# Design review: a nanobody against 3-methyl-2-oxobutanoate hydroxymethyltransferase

The starting design was a 118-residue nanobody, docked through its three CDRs and part of its framework against 3-methyl-2-oxobutanoate hydroxymethyltransferase from Mycobacteriaceae. All structures and binding effects described here were computed, and none was measured.

Target sequence, possibly one domain of the enzyme: MRVIALDGGARAIIERLSSQPWGCARFLSVAEPRRNAEEQDWVSLLDTDGAVSSLAEELAAADVVVMVATTGGDAAAASIIGAASTVRAIMTAGVVVREGAAASQTVAVLRPLARVLVVSGHEEDVSDLLSALRA

Starting nanobody: QVQLQESGGGLVQPGGSLRLSCIASGRIFSISEMGWFRQVPGKERTFVSGILAKDGFAYYVNSVKGRFTISRDRAKNTVYLQMNSLKPEDTAVYYCAAKERGTRDSYWGQGTQVTVSS

Computed backbone of the complex, before any changes:
Amino acid sequence: MRVIALDGGARAIIERLSSQPWGCARFLSVAEPRRNAEEQDWVSLLDTDGAVSSLAEELAAADVVVMVATTGGDAAAASIIGAASTVRAIMTAGVVVREGAAASQTVAVLRPLARVLVVSGHEEDVSDLLSALRA
Amino acid sequence: QVQLQESGGGLVQPGGSLRLSCIASGRIFSISEMGWFRQVPGKERTFVSGILAKDGFAYYVNSVKGRFTISRDRAKNTVYLQMNSLKPEDTAVYYCAAKERGTRDSYWGQGTQVTVSS
């Protein structure tokens, strides 16, 4: 399982979760998350220690991808990760942790891509989803 | 030190086809992925398609799926973008790009203009 944070808020969540003993989960974040979906560069991933990893190498070893976002998640990165995962037949799930009702570009991108999409105001829904996916 | 050179851009009518080529030279063994981006004047570059160096696995932004095909000739260190069923919204400068393994560093070509108009 690969758990990928799409923004700084999501990075903080997964860093807290990564301190727990997970059996089969690797926690990553998108390097330099973008604020605007029209601003695009290649997706680079960072592990919890800040080491750079490639999306290509991570997906080659993944059976499940979980994308985590808060308000302002990188919708362009979500689209690229989702497209690459779909072509590899990798099961994709999403958790968007936000307060408020505004639809986000990230939710719109994830809805057709993710087999499971949770939109919640609660951080614990991330850990609940990971447990349900047997991380 | 990777150099990328694009070719194959031009003017084409809607519904037409073009094939872009990108030749990589220099220290190409460190490249993990190659791909195509495009840029409309006044906007940032956007991802179009990528191909993994290790296994040749290809992927696309949704707006070009079924119309564009990325491929490679490993012996010639060349990546191609076959663009079919072109639309006016595909009009852009197309950049070849290469991503270096284990870093955030990328290499870019100078771009090739694709214009789709009646």

Residues are numbered sequentially along each chain, not by an antibody scheme. The nanobody's Glu33, Phe37, Ala97 and Lys99 surrounded Trp42, on a target loop. CDR2 lay against the target's helices, with Tyr59 on Ile80 and Ala84, Phe57 on Val87 and Arg88, Leu52 on Ala56, and Asp55 in a salt bridge with Arg88. In CDR3, Arg101 paired with the target's Glu57.

## The edge of CDR3

Round 1 introduced Gly102Leu, and predicted binding went down. Gly102 had only grazed the target's Val52, and the leucine variant could not be placed reliably. Leucine may have lacked room or restricted the loop's shape, but the contacts did not settle this.

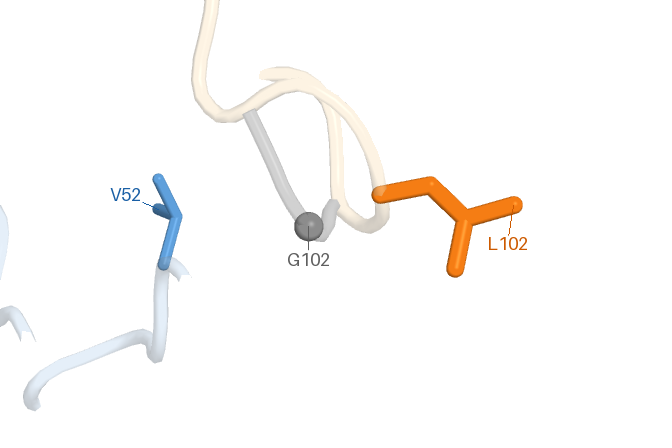
Gly102Leu near the target's Val52, overlaid on the earlier pose, with the old side chain in gray, the new one in orange and target residues in blue. The close-ups each come from a single predicted structure, whose polar contacts are dashed; only those that persist from model to model count as bonds in the text.

In round 2, Ser106Leu likely lost on binding against the starting design. Ser106 had lightly touched the target's Asp41 and Trp42, and the variant had no dependable pose. A small polar side chain probably suited this acidic loop better than a bulky hydrophobic one.

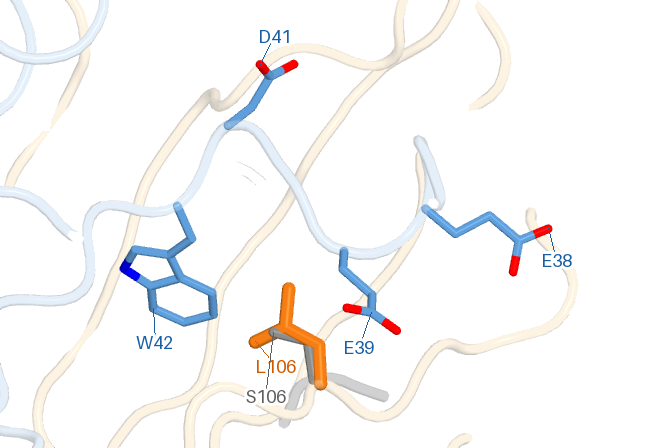
Ser106Leu with the target's Glu38, Glu39, Asp41 and Trp42.

## CDR2 against the helices

The Tyr59Phe form of round 3 was predicted to perform far better than the starting design. Tyr59 had rested on the target's Ile80 and Ala84, whereas Phe59 packed against Trp42, Ala83, Ala84 and Val87. Removing the hydroxyl plausibly let the ring settle into this nonpolar patch without burying a polar group. The nanobody's Glu33 also gained packing on the target's Ala56 and hydrogen bonds to the backbone of Leu55 and Ala56. Phe59 was carried forward.

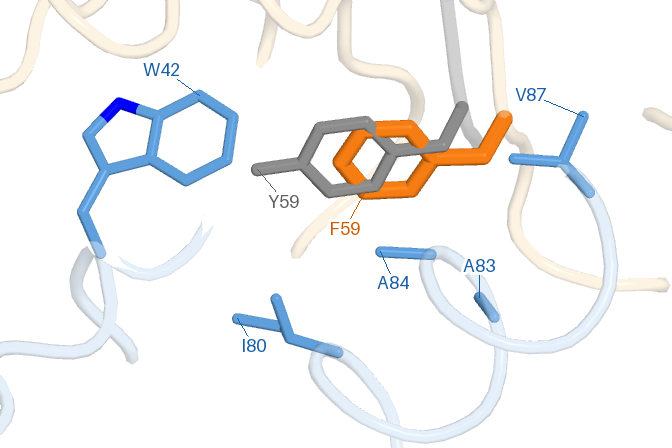
Tyr59Phe with the target's Trp42, Ile80, Ala83, Ala84 and Val87.

In round 4's Phe57Tyr variant, the modelled interaction was greatly weakened relative to the best design so far. Phe57 had packed on the target's Val87 and Arg88, but tyrosine gave no trustworthy pose. A hydroxyl at the tip of the rigid ring may have been hard to accommodate, though the contacts did not show why.

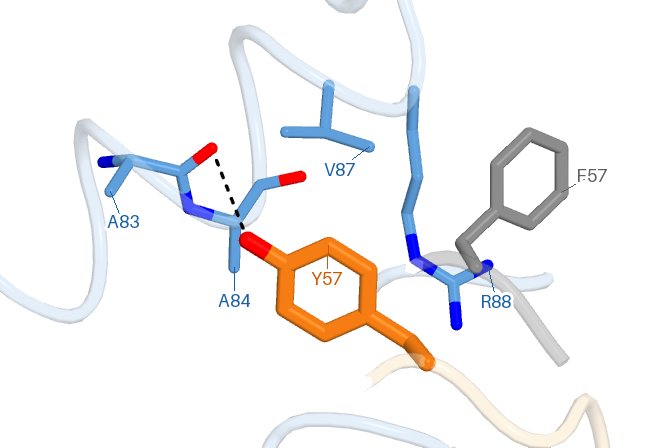
Phe57Tyr with the target's Ala83, Ala84, Val87 and Arg88.

With Asp55Phe applied in round 5, predicted binding was sharply reduced. Asp55 had formed a salt bridge with the target's Arg88, and the variant's placement was uncertain. Losing the charge and adding a large ring could both have contributed.

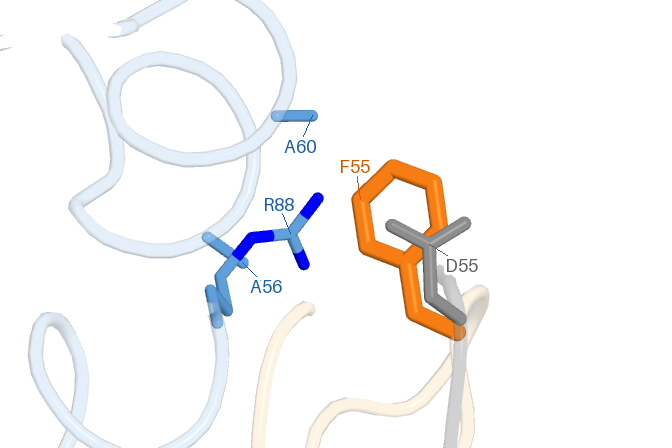
Asp55Phe overlaid on the earlier pose, with the target's Ala56, Ala60 and Arg88.

Round 6 combined Asp55Glu + Ser106Leu, which seemed to strongly disfavor complex formation in the prediction. In the best design so far, Asp55 paired with the target's Arg88 and Ser106 hydrogen-bonded to Asp41. The double variant had no reliable pose. Glutamate kept the charge with a longer reach, while leucine could not supply that hydrogen bond. Since Ser106Leu had already fared poorly alone, the loss could not be pinned on Asp55Glu.

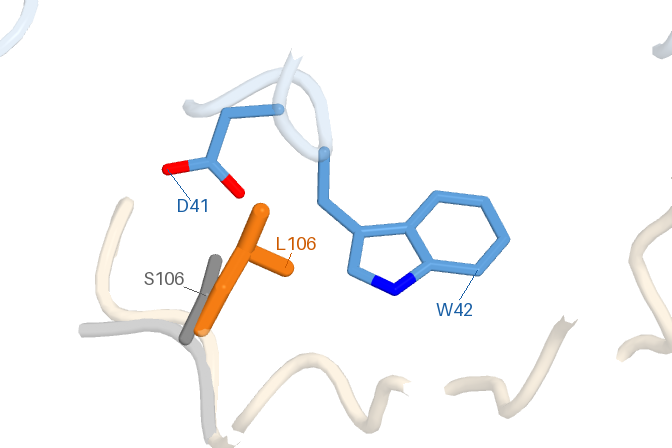
The Ser106Leu mutation overlaid on the earlier pose, with the target's Asp41 and Trp42.

## Around the target's Trp42

Round 7 tried Lys99Leu, and expected binding fell steeply. In CDR3, Lys99 had packed on the target's Trp42 and Ser44 and hydrogen-bonded to Ser44. No convincing complex emerged with leucine, whose shorter, branched side chain lacks the polar tip that this site appeared to need.

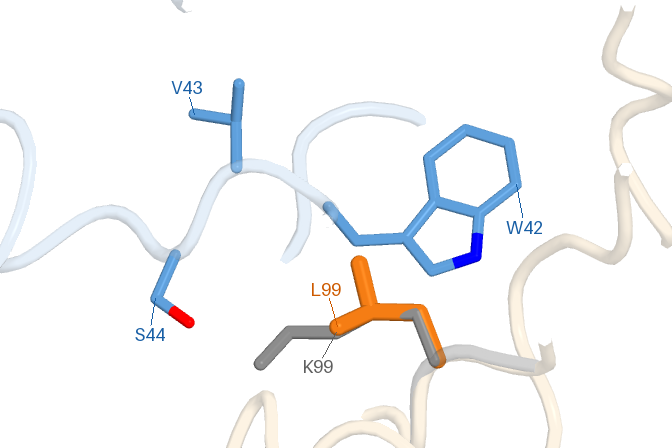
Lys99Leu overlaid on the earlier pose, with the target's Trp42, Val43 and Ser44.

Gly50Arg, in round 8, likely lost heavily on binding against the best design so far. Gly50 of CDR2 had made only glancing contact with the target's Trp42, and the variant could not be positioned with confidence. A long, charged side chain probably crowded this largely hydrophobic part of the interface.

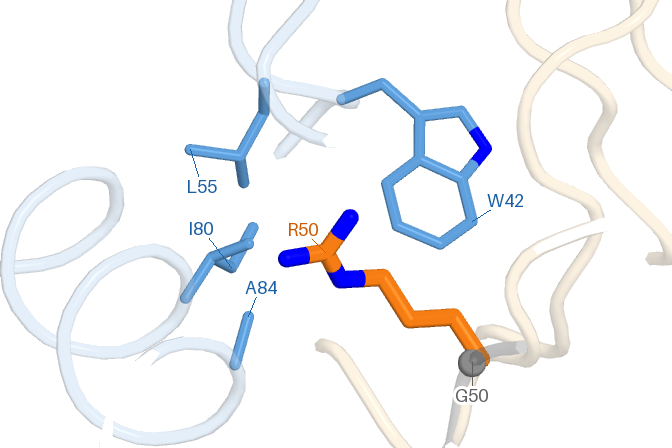
Gly50Arg overlaid on the earlier pose, with the target's Trp42, Leu55, Ile80 and Ala84.

The Lys99Arg form of round 9 was predicted to perform worse than the best design so far. Arginine kept the packing on the target's Trp42 and Ser44 and the hydrogen bond to Ser44, but the nanobody's Leu52 lost contact with Arg88. The local contacts did not explain the decline. Taken with the leucine result, it suggested that lysine's slender shape mattered as well as its polar tip.

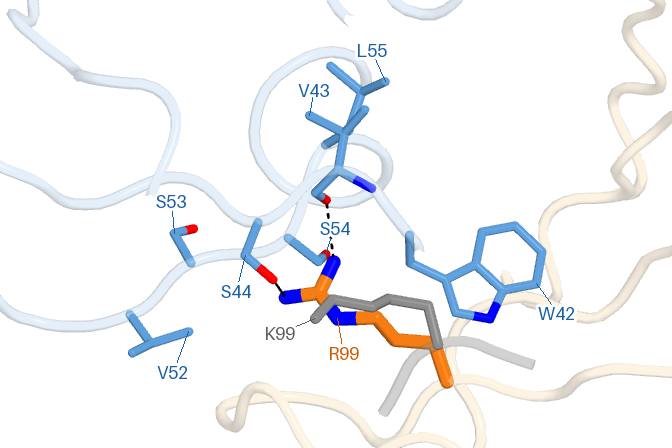
Lys99Arg with target residues including Trp42, Val43, Ser44 and Ser54.

In the Phe59Trp variant of round 10, the computed interaction was weakened. Tryptophan still touched the target's Trp42, Ala84 and Val87, but traded Ala83 for Ala56. The nanobody's Glu33 exchanged its hydrogen bond to the Leu55 backbone for one to Ser54, and both Leu52 and Asp55 lost contact with the target's Arg88. The larger ring may have nudged its neighbors out of place, making phenylalanine the best fit of the three aromatics.

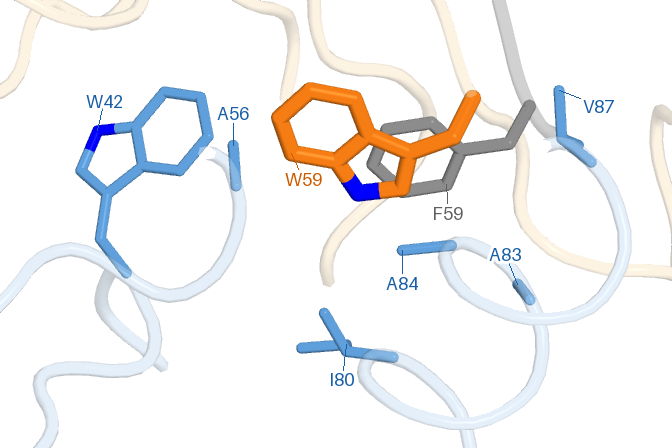
Phe59Trp with the target's Trp42, Ala56, Ile80, Ala83, Ala84 and Val87.

## Near the target's Arg88, Glu57 and Ala56

With Leu52Asp applied in round 11, predicted binding was greatly enhanced. Leu52 of CDR2 had packed on the target's Ala56 and Arg88, whereas aspartate formed a salt bridge with Arg88. The nanobody's Phe37 gained contact with the target's Ile80, while Asp55 lost its own bridge and Glu33 lost its hydrogen bond to the Leu55 backbone. Position 52 may simply have been the better place from which to meet the arginine's charge. Asp52 joined Phe59 in the best design so far.

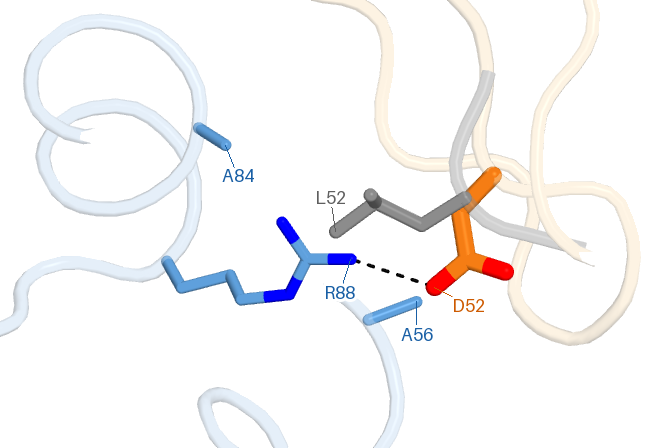
Leu52Asp with the target's Ala56, Ala84 and Arg88.

Round 12's Arg101Gly seemed to leave predicted complex formation about unchanged. Arg101 had packed on the target's Glu57 and formed a salt bridge with it, while glycine made no lasting contact. The ion pair apparently added little, as can happen when water competes for the charges. Arg101 was kept.

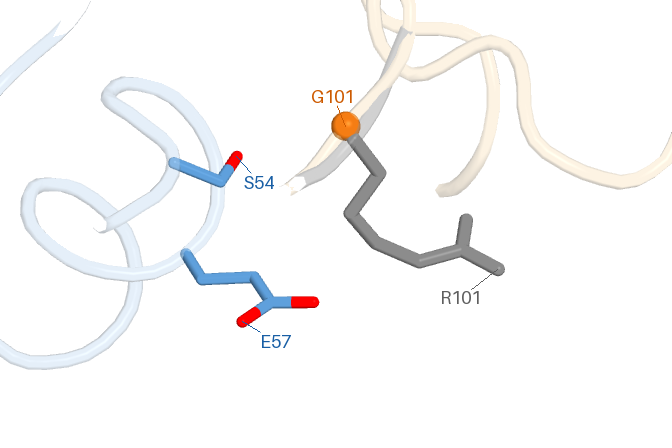
Arg101Gly with the target's Ser54 and Glu57.

Round 13 introduced Phe57Gln, and expected binding stayed roughly put. Glutamine kept phenylalanine's contact with the target's Val87 but not with Arg88, and the nanobody's Asp55 regained its bridge to that arginine. A ring was therefore dispensable in this background, and polarity alone seemed unlikely to explain the earlier tyrosine result. Phe57 was kept.

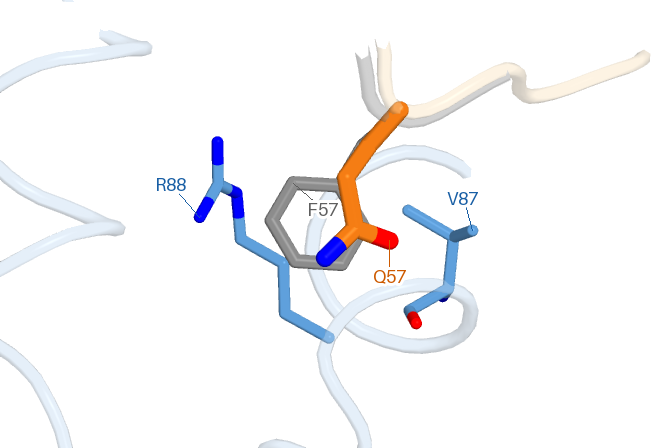
Phe57Gln with the target's Val87 and Arg88.

In round 14, Glu33Tyr + Asp52Glu likely won on binding against the best design so far. In CDR1, Glu33 had packed on the target's Trp42 and Ala56. Tyrosine kept both contacts, added Leu55 and hydrogen-bonded to the Ala56 backbone. Glu52 preserved the salt bridge with the target's Arg88, Asp55 rejoined that arginine, and framework Thr46 gained contact with the target's Gln40. The ring plausibly suited its nonpolar neighbors, and the longer acid may have let two carboxylates share Arg88. Neither mutation was tested alone, so they shared the credit, and both were carried forward.

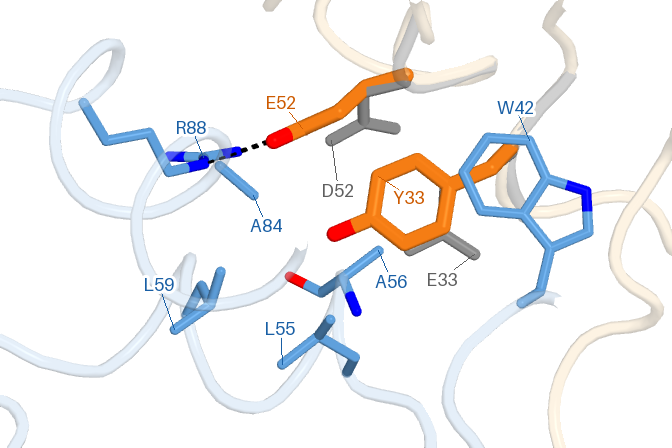
Glu33Tyr + Asp52Glu with the target's Trp42, Leu55, Ala56, Leu59, Ala84 and Arg88.

The Glu52Tyr + Arg101Phe form of round 15 was predicted to perform far worse than the best design so far. Both salt bridges gave way to packing, with Tyr52 on the target's Ala56 and Arg88, and Phe101 on Ser54 and Glu57. The nanobody's Tyr33 moved its hydrogen bond from the backbone of Ala56 to that of Val43. Because Arg101 had been dispensable, losing the acid at 52 was the likelier cause, although a penalty from Phe101 could not be excluded.

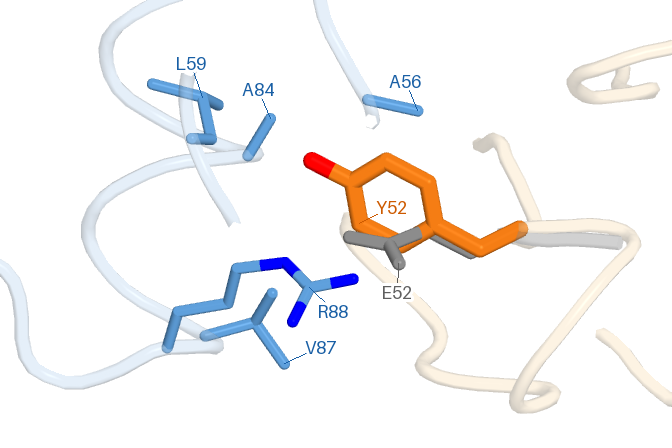
The Glu52Tyr mutation with the target's Ala56, Leu59, Ala84, Val87 and Arg88.

## What the target wants from a binder

The best design overall came from round 14 and differed from the start by Glu33Tyr + Leu52Glu + Tyr59Phe. It was predicted to bind far better than the start, with a confidently modelled interface.

Final nanobody: QVQLQESGGGLVQPGGSLRLSCIASGRIFSISYMGWFRQVPGKERTFVSGIEAKDGFAFYVNSVKGRFTISRDRAKNTVYLQMNSLKPEDTAVYYCAAKERGTRDSYWGQGTQVTVSS

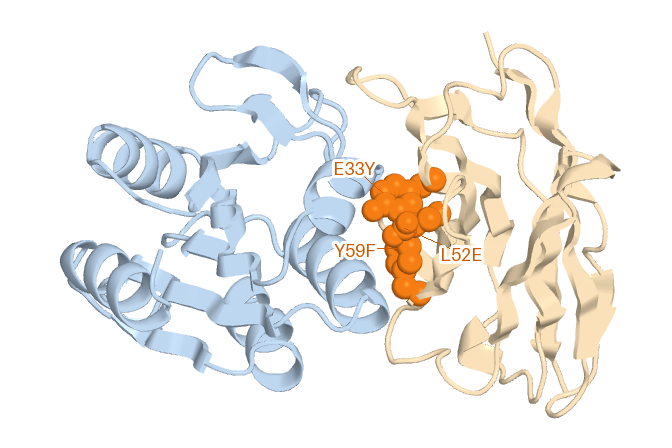
The whole final complex, with the target in pale blue, the nanobody in pale orange and side chains that differ from the start as orange spheres.

The predictions favored a close nonpolar fit around the target's Trp42 and the helix bearing Ala83, Ala84 and Val87, with negative charge facing Arg88. On the nanobody, that meant phenylalanine at 59, an acid at 52 and aspartate retained at 55. Tyr33, favored in combination with Glu52, offered both packing and a hydrogen bond to the target backbone. Lysine was preferred at 99, where it reached the target's Ser44, and serine at 106, beside Asp41. Framework residues Phe37, Arg45, Phe47 and Trp108 also held the target's loop from Glu39 to Trp42, but were never varied.

There was some latitude at 57, which accepted glutamine, and at 101, which accepted glycine. The predictions argued against bulky replacements for Gly50, Asp55, Gly102 and Ser106, against tyrosine at 57, against tyrosine or tryptophan at 59, and against leucine or arginine at 99.